SAR1071 is a small UPF0223 family protein from Staphylococcus aureus. The site our antibody Fv covers is mostly helical, with adjoining loops and many charged side chains.

Target sequence: MEYEYPIDLDWSNEEMILVINFFNHVEKYYESGVTAGDFMDAYKRFKEIVPAKAEEKQIFNTFEKSSGYNSYKAVQDVKTHSEEQRVTAKK

Starting design: VH: EVQLVQSGAEVKKPGESLKISCKGSGYSSSKPWFGWVRQMPGKGLEWMGIININTSRARYSPSFQGQVTISADKSITTAYLQWSSLKASDTAMYYCARGWFDENIHLKFLWGQGTLVTVSS VL: DIVMTQTPLSSPVTLGQPASISCRSSQSLSDLLGNSSLSWLQQRPGQPPRLLIYEASNRDSGVPDRFSGSGAGTDFTLKISRVEAEDVGVYYCMQLFALPFTFGGGTKVEIK

A model of the two together, with the target as the first chain:
């Protein structure tokens, strides 16, 4: 399944890779499951690119429109688990 | 305890260039942001911009876009604030602030001691 | 840009009495969990700013418990339950919700 990722043309290639990697983890959360530690590490690296909550909200909304996945809910669910746990979206 | 050391006070004339620095202690790349804040004499705090030293991407407040350059040297954990041509109105205290997300993903800043820049003819 | 409005501009307080500082933002600072990206800073005379409160209500390490923050959305309050001589200075609210980050105009707390 190909999804349109939110891309900012002002990002460097390295920044784009980190942002896309986070959304790959969101996709895994909904589709097959993720290790909580791996997911939160990807999220922290994403936050290094997008530190302000207003911009994050806009980017998460853009990804949800293209993918149907709610990145915000994924982060909140995974955040409550220990690093070693596998977490998958609830039905 | 201060984990940031800013360069010393500067006395300059209008039209001169200047580059001031803010060096972070430690070896952790998990604290990647350096922000710059201006405080003109007797005035409040003004956010100038921020840089991520891991990516070198700077973001500026609109008031300061094109007025200053924010840069970094990751190898020595140092951020810089630079003017190509100082004006008397640049006389101010300049603070740097080092930013990170804590374990609960709350954005926090640690403040440097400040660098006083005086620009007069 | 998000405008931060602080009141009062000056707060002369009798030693040992409470002080209360208000901060209002031009738009909500809340995320979808209801957490607000609002910090309170203290600047003692001749010193750099110091973080007191982050995310509206969390005291930073080493901050005395006489300092408390409250509020959400657009309205925020910093309270000092019992002002001490070392509390003299200027207090700023700062929003971290949207770039550019912005500060309130400051409130000077002084002993009368």
């Amino acid at each position: 399944m190909e999804y349109e990722y939110p891309i900012d043309l002002d990002w460097s290639n390295e920044e784009m890779i980190l942002v896309i990697n986070f959304f790959n983890h969101v996709e895994k959360y909904y589709e097959s499951g993720v290790t909580a530690g791996d997911f939160m590490d990807a999220y922290k690296r994403f936050k290094e690119i997008v530190p302000a909550k207003a911009e994050e909200k806009q980017i998460f909304n853009t990804f949800e429109k293209s993918s149907g996945y709610n990145s915000y809910k994924a982060v909140q669910d995974v955040k409550t688990h220990s690093e070693e746990q596998r977490v998958t979206a609830k039905k | 305890e201060v984990q940031l050391v800013q360069s010393g006070a500067e006395v300059k004339k209008p039209g001169e260039s200047l580059k001031i620095s803010c060096k972070g202690s430690g070896y952790s790349s998990s604290k990647p942001w350096f922000g710059w804040v201006r405080q003109m004499p007797g005035k409040g705090l003004e956010w100038m911009g921020i840089i991520n030293i891991n990516t070198s991407r700077a973001r500026y407040s609109p008031s300061f876009q094109g007025q200053v350059t924010i840069s970094a040297d990751k190898s020595i954990t140092t951020a810089y604030l630079q003017w190509s041509s100082l004006k008397a109105s640049d006389t101010a205290m300049y603070y740097c602030a080092r930013g990170w997300f804590d374990e609960n993903i709350h954005l926090k800043f640690l403040w440097g001691q400040g660098t006083l820049v005086t620009v007069s003819s | 840009d998000i405008v931060m409005t602080q009141t009062p501009l000056s707060s002369p307080v009798t030693l040992g009495q409470p002080a209360s500082i208000s901060c209002r933002s031009s738009q909500s600072l809340s995320d979808l969990l209801g957490n607000s990206s609002l910090s309170w800073l203290q600047q003692r005379p001749g010193q750099p700013p110091r973080l007191l409160i982050y995310e509206a209500s969390n005291r930073d390490s080493g901050v005395p418990d006489r300092f408390s923050g409250s509020g959400a959305g657009t309205d925020f309050t910093l309270k000092i339950s019992r002002v001490e001589a070392e509390d003299v200075g200027v207090y700023y609210c700062m929003q971290l919700f949207a770039l550019p980050f912005t500060f309130g105009g400051g409130t000077k707390v002084e002993i009368k």

Nobody has measured binding here: both structures and outcomes are computed. Numbering runs sequentially along each chain, and antibody residues are marked VH or VL.

## Mutant 1: VL 37 and 97

VL S37 hydrogen bonds to target K53, while VL F97 rests against target K53 and A54 and bonds to their backbone. Is the binder improved by S to I at position 37 with F to L at position 97?

Prediction: It appears not; binding worsens sharply. No reliable pose emerges, so contacts cannot explain the loss.

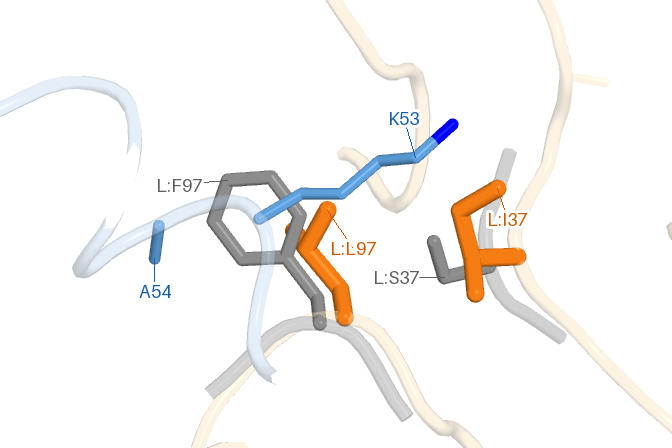
VL F97L and S37I near target K53 and A54, with old side chains gray, new ones orange and target residues blue. In every panel, a dashed line is a polar contact in that particular model; the discussion ignores those that don't recur across predictions.

## Mutant 2: VL 33 and 97

VL L33 touches target Q76, and VL F97 lies against target K53 and A54. Do L to F at position 33 and F to Y at position 97 bring stronger binding?

Prediction: Yes, binding strengthens, making this the current lead. Both residues keep their partners, so the contacts leave the gain unexplained.

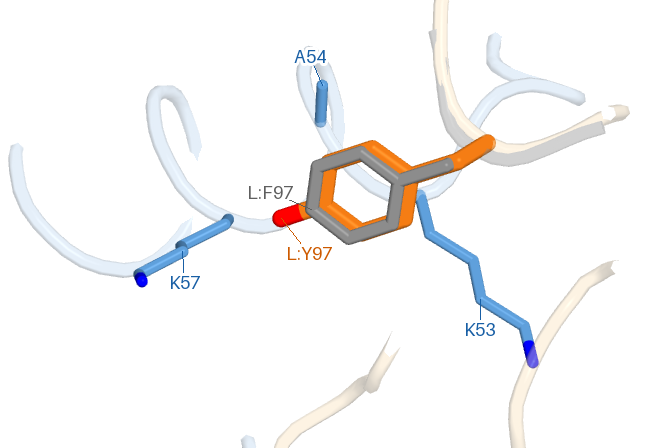
VL F97Y beside target K53, A54 and K57.

## Mutant 3: VH 33 and VL 31

VH W33 covers target K47, E48 and P51, and VL D31 forms a salt bridge with target K53. Which way does binding move with W to Y at position 33 and D to L at position 31?

Prediction: Downward. The tyrosine hydrogen bonds to the backbone of target K47 and E48, and the leucine meets target K53, K57 and Y72. Losing the salt bridge may outweigh these additions, though neither mutation is tested alone.

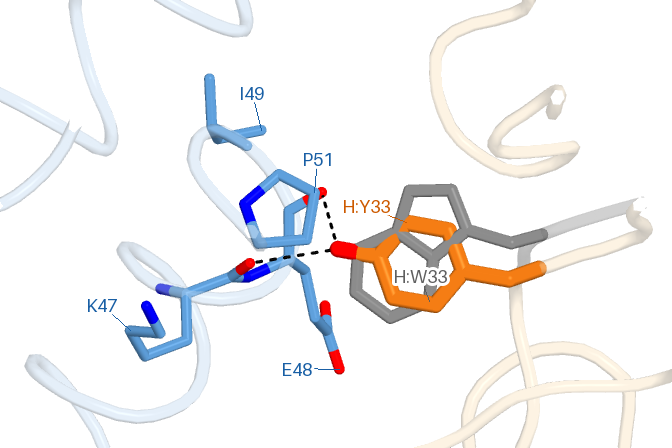
VH W33Y with target K47, E48, I49 and P51.

## Mutant 4: VH 59

VH R59 makes a salt bridge with target E55. Is R to K at position 59 likely to strengthen binding?

Prediction: No, it probably weakens it. The bridge survives, so the cause is unclear; arginine's broader charged group may fit the carboxylate better.

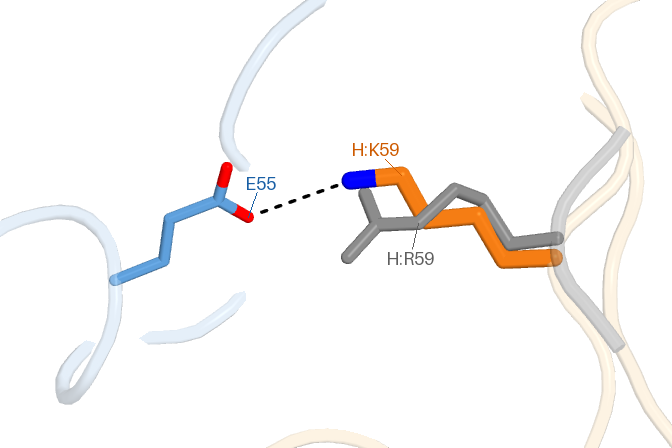
VH R59K opposite target E55.

## Mutant 5: VL 32

VL L32, in CDR-L1, leans on target Y72. Is the binder improved by L to G at position 32?

Prediction: It appears so, and this becomes the current lead. Glycine makes no lasting contact, and VL S37 loses its hydrogen bond to target K53. Those losses don't explain a gain, but a more flexible loop might settle better.

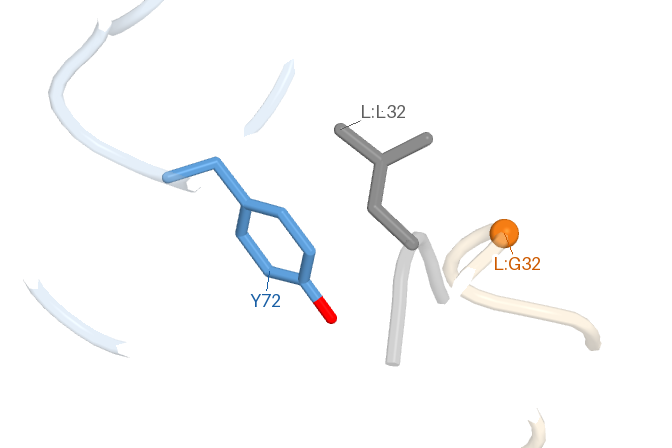
VL L32G near target Y72.

## Mutant 6: VH 30

VH S30 only grazes target E48. Does S to G at position 30 give stronger binding than the current lead?

Prediction: No, binding is about the same. Glycine is equally peripheral, and a new contact between VH R57 and target D10 brings no evident benefit. Serine stays.

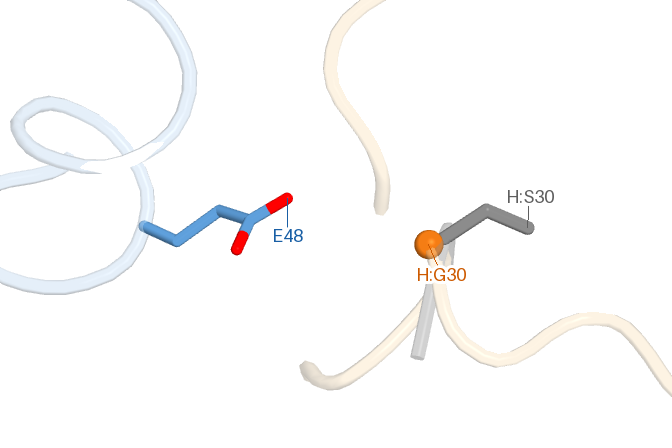
VH S30G beside target E48.

## Mutant 7: VL 97

VL Y97, in CDR-L3, lies against target K53 and A54. In which direction does Y to Q at position 97 shift binding?

Prediction: Steeply downward. Glutamine keeps the backbone hydrogen bonds but loses the packing, suggesting that the aromatic ring supplies much of this position's value.

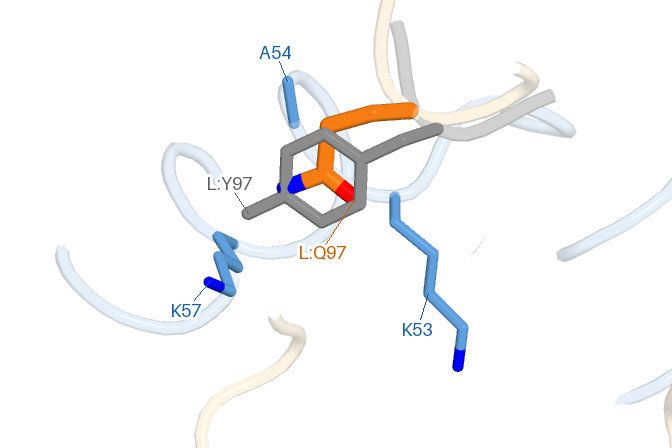
VL Y97Q with target K53, A54 and K57.

## Mutant 8: VL 37

VL S37 now merely brushes target K53. Is S to G at position 37 likely to strengthen binding?

Prediction: Yes, likely, and the mutation joins the current lead. Glycine itself hardly engages, but VL D31 trades its contacts with target Y72 for packing against K53, and VL F33 reaches target Y43 and V75. Removing the side chain may let its neighbours seat better.

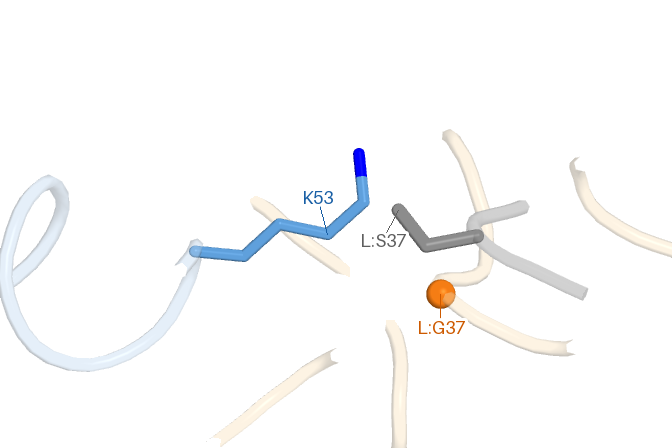
VL S37G next to target K53.

## Mutant 9: VH 57 and VL 96

VH R57 touches target D10, while VL L96 skims target K53. Is the binder improved by R to T at position 57 with L to F at position 96?

Prediction: It appears not; binding worsens. Phenylalanine presses against target K53, but threonine scarcely reaches target E15, and VL L99 loses target A52. Either lost reach or crowding could be responsible.

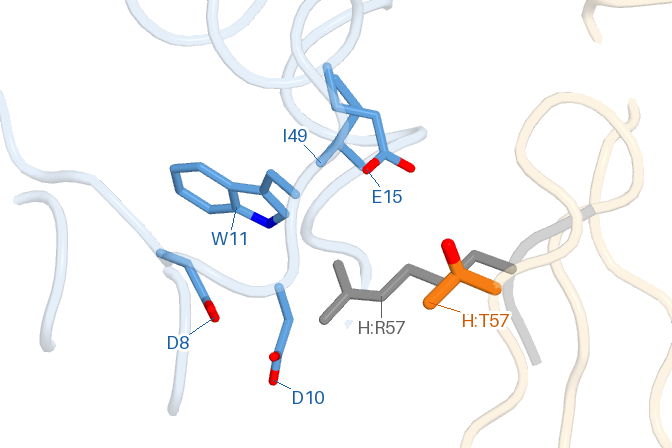
VH R57T with target D8, D10, W11, E15 and I49.

## Mutant 10: VH 33 and 104

VH W33 rests on target E48 and P51, and the backbone of VH N104 hydrogen bonds to target K79. Do W to L at position 33 and N to W at position 104 bring stronger binding?

Prediction: Yes, and both enter the current lead. The backbone bond persists, and leucine touches only lightly. VH F101 gains packing against target K44 and E48, as does VH R57 against target E15. Perhaps a smaller residue at VH 33 lets nearby loops close in, though the two mutations are not separated.

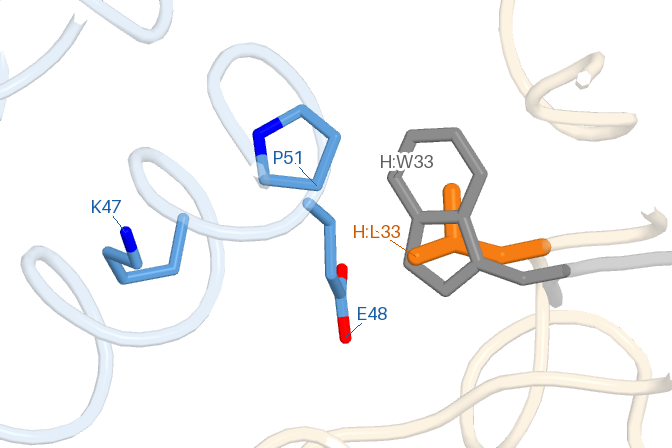
VH W33L beside target K47, E48 and P51.

## Mutant 11: VH 107

VH L107 makes glancing contact with target P51. Which way does binding move with L to G at position 107?

Prediction: Far downward, leaving no dependable pose. So slight a contact cannot explain this; the leucine may instead support the shape of CDR-H3.

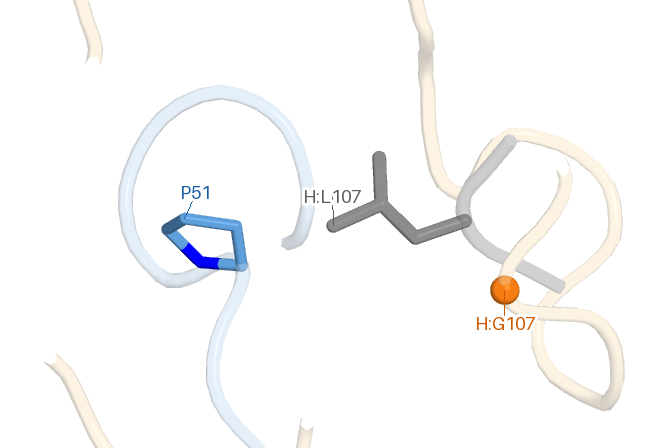
VH L107G near target P51.

## Mutant 12: VH 57 and VL 31

VH R57 and VL D31 form salt bridges with target E15 and K53, respectively. Are R to E at position 57 and D to G at position 31 likely to strengthen binding?

Prediction: No, they probably weaken it greatly. The antibody adopts a different pose, with the glutamate near the like-charged target D8 and the glycine grazing target E14. Losing both bridges plausibly unseats it.

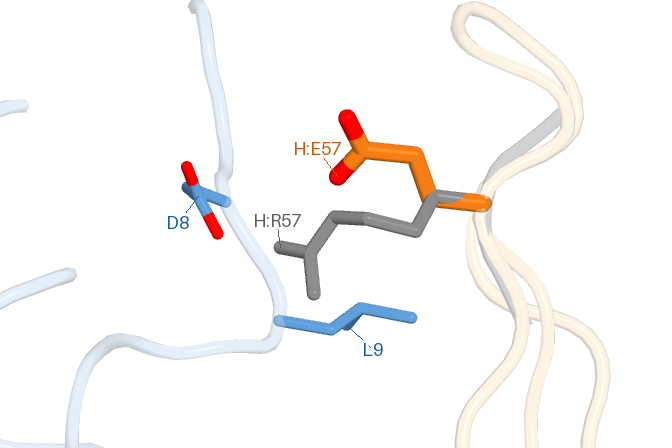
VH R57E near target D8 and L9, with the old binder laid onto the new pose.

## Mutant 13: VL 37 and 97

VL G37 hardly contacts target K53, while VL Y97 sits against target K53 and A54. Is the binder improved by G to N at position 37 with Y to F at position 97?

Prediction: It appears not; binding worsens. Phenylalanine keeps tyrosine's contacts and asparagine meets target K53, but VL E55 loses its salt bridge to that lysine and VL F33 loses target Y43. Crowding around the lysine is one possible cause, the missing hydroxyl another.

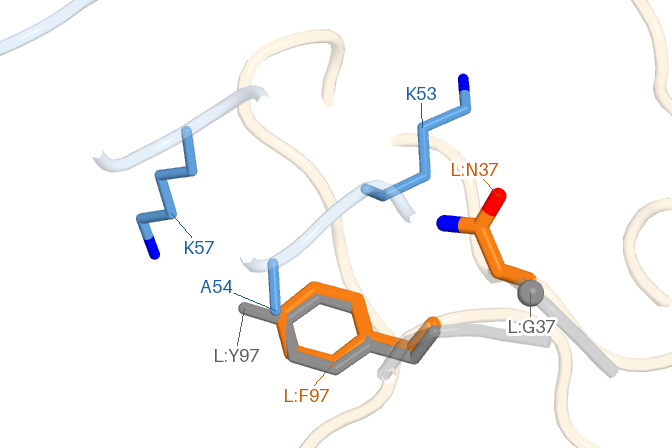
VL Y97F and G37N with target K53, A54 and K57.

## Mutant 14: VH 105 and VL 55

VH I105 nestles among target M40, Y43, K44 and K47, and VL E55 pairs with target K53. Do I to L at position 105 and E to D at position 55 bring stronger binding?

Prediction: No, binding weakens. Leucine misses target M40, and aspartate seems too short for the salt bridge. VH F101 also loses target K44, and VH W104 its bond to target K79. Shape and reach may both matter.

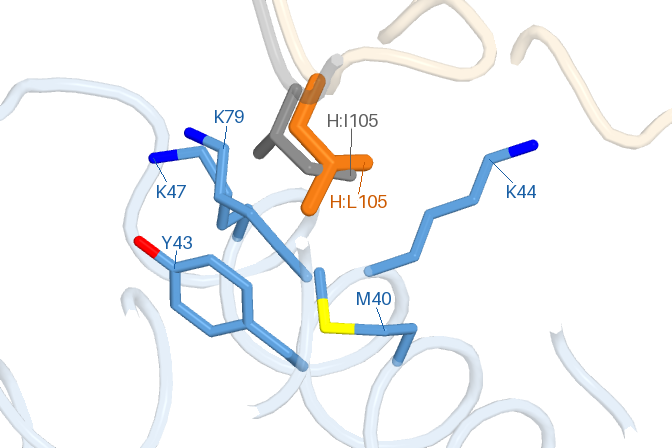
VH I105L with target M40, Y43, K44, K47 and K79.

## Mutant 15: VH 33 and VL 97

VH L33 lightly touches target E48 and P51, and VL Y97 rests on target K53 and A54. Where does binding go with L to R at position 33 and Y to R at position 97?

Prediction: Sharply downward. There is no trustworthy pose to inspect, but losing the ring and adding positive charge near target lysines are plausible causes.

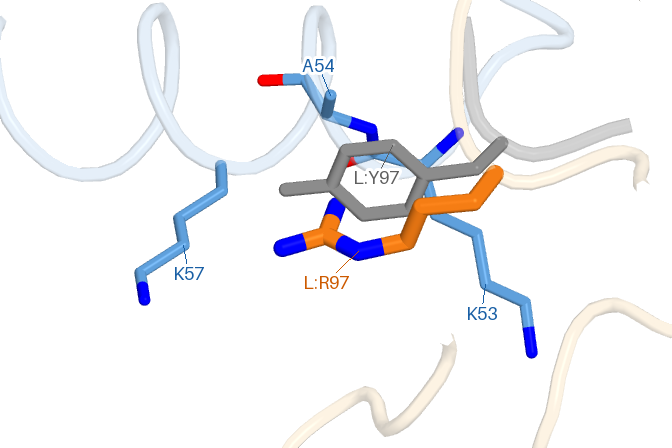
VL Y97R beside target K53, A54 and K57.

## Mutant 16: VL 33

VL F33 spans target Y43, Y72, V75 and Q76. Is F to L at position 33 likely to strengthen binding?

Prediction: No, it is probably neutral, so phenylalanine stays. Leucine retains every partner except target Y43, and either hydrophobic residue seems adequate. This hints that VL Y97 drives the gain in mutant 2, although the surrounding loop now differs.

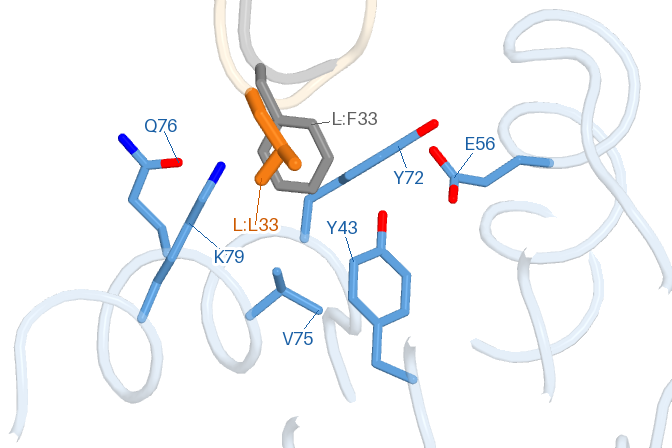
VL F33L among target Y43, Y72, V75 and Q76.

## Mutant 17: VH 104

VH W104 hydrogen bonds to target K79 through its backbone. Is the binder improved by W to D at position 104?

Prediction: It appears not; little changes, and tryptophan stays. Aspartate keeps the bond, which may explain the tolerance, even though VL D31 now sits near the like-charged target E56.

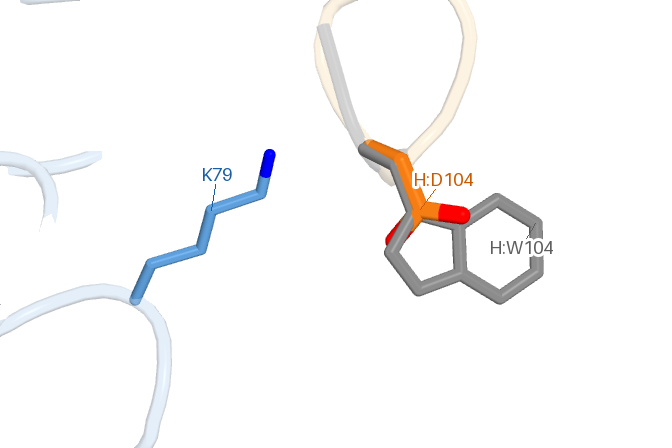
VH W104D next to target K79.

## What this target wants

The best design is mutant 10, predicted to bind far better than the start. It carries VH L33 and W104 with VL G32, F33, G37 and Y97.

Final design: VH: EVQLVQSGAEVKKPGESLKISCKGSGYSSSKPLFGWVRQMPGKGLEWMGIININTSRARYSPSFQGQVTISADKSITTAYLQWSSLKASDTAMYYCARGWFDEWIHLKFLWGQGTLVTVSS VL: DIVMTQTPLSSPVTLGQPASISCRSSQSLSDGFGNSGLSWLQQRPGQPPRLLIYEASNRDSGVPDRFSGSGAGTDFTLKISRVEAEDVGVYYCMQLYALPFTFGGGTKVEIK

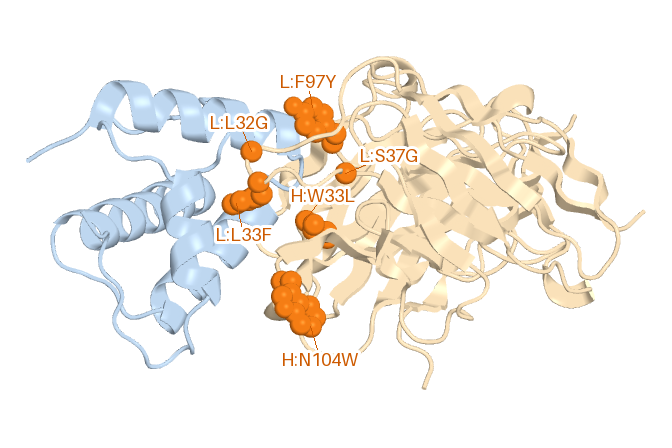
The final complex, with the target pale blue, the binder pale orange and side chains that differ from the start as orange spheres.

The predictions favor surrounding target K53 with the acidic VL D31 and E55 and an aromatic ring at VL 97, probably best as tyrosine. Nearby, they prefer glycine at VL 32 and 37, and accept leucine or phenylalanine at VL 33.

In VH, they favor arginines at 57 and 59 facing target E15 and E55, with hydrophobic F101 and I105 along the helix bearing target K44 and K47. VH 104 works through its backbone and tolerates very different side chains, while VH 33 needs no large ring.

The models argue against removing salt bridges, giving up the VL 97 ring or cutting VH L107 down to glycine. Even conservative swaps deserve caution: lysine at VH 59 keeps the salt bridge yet lowers predicted binding.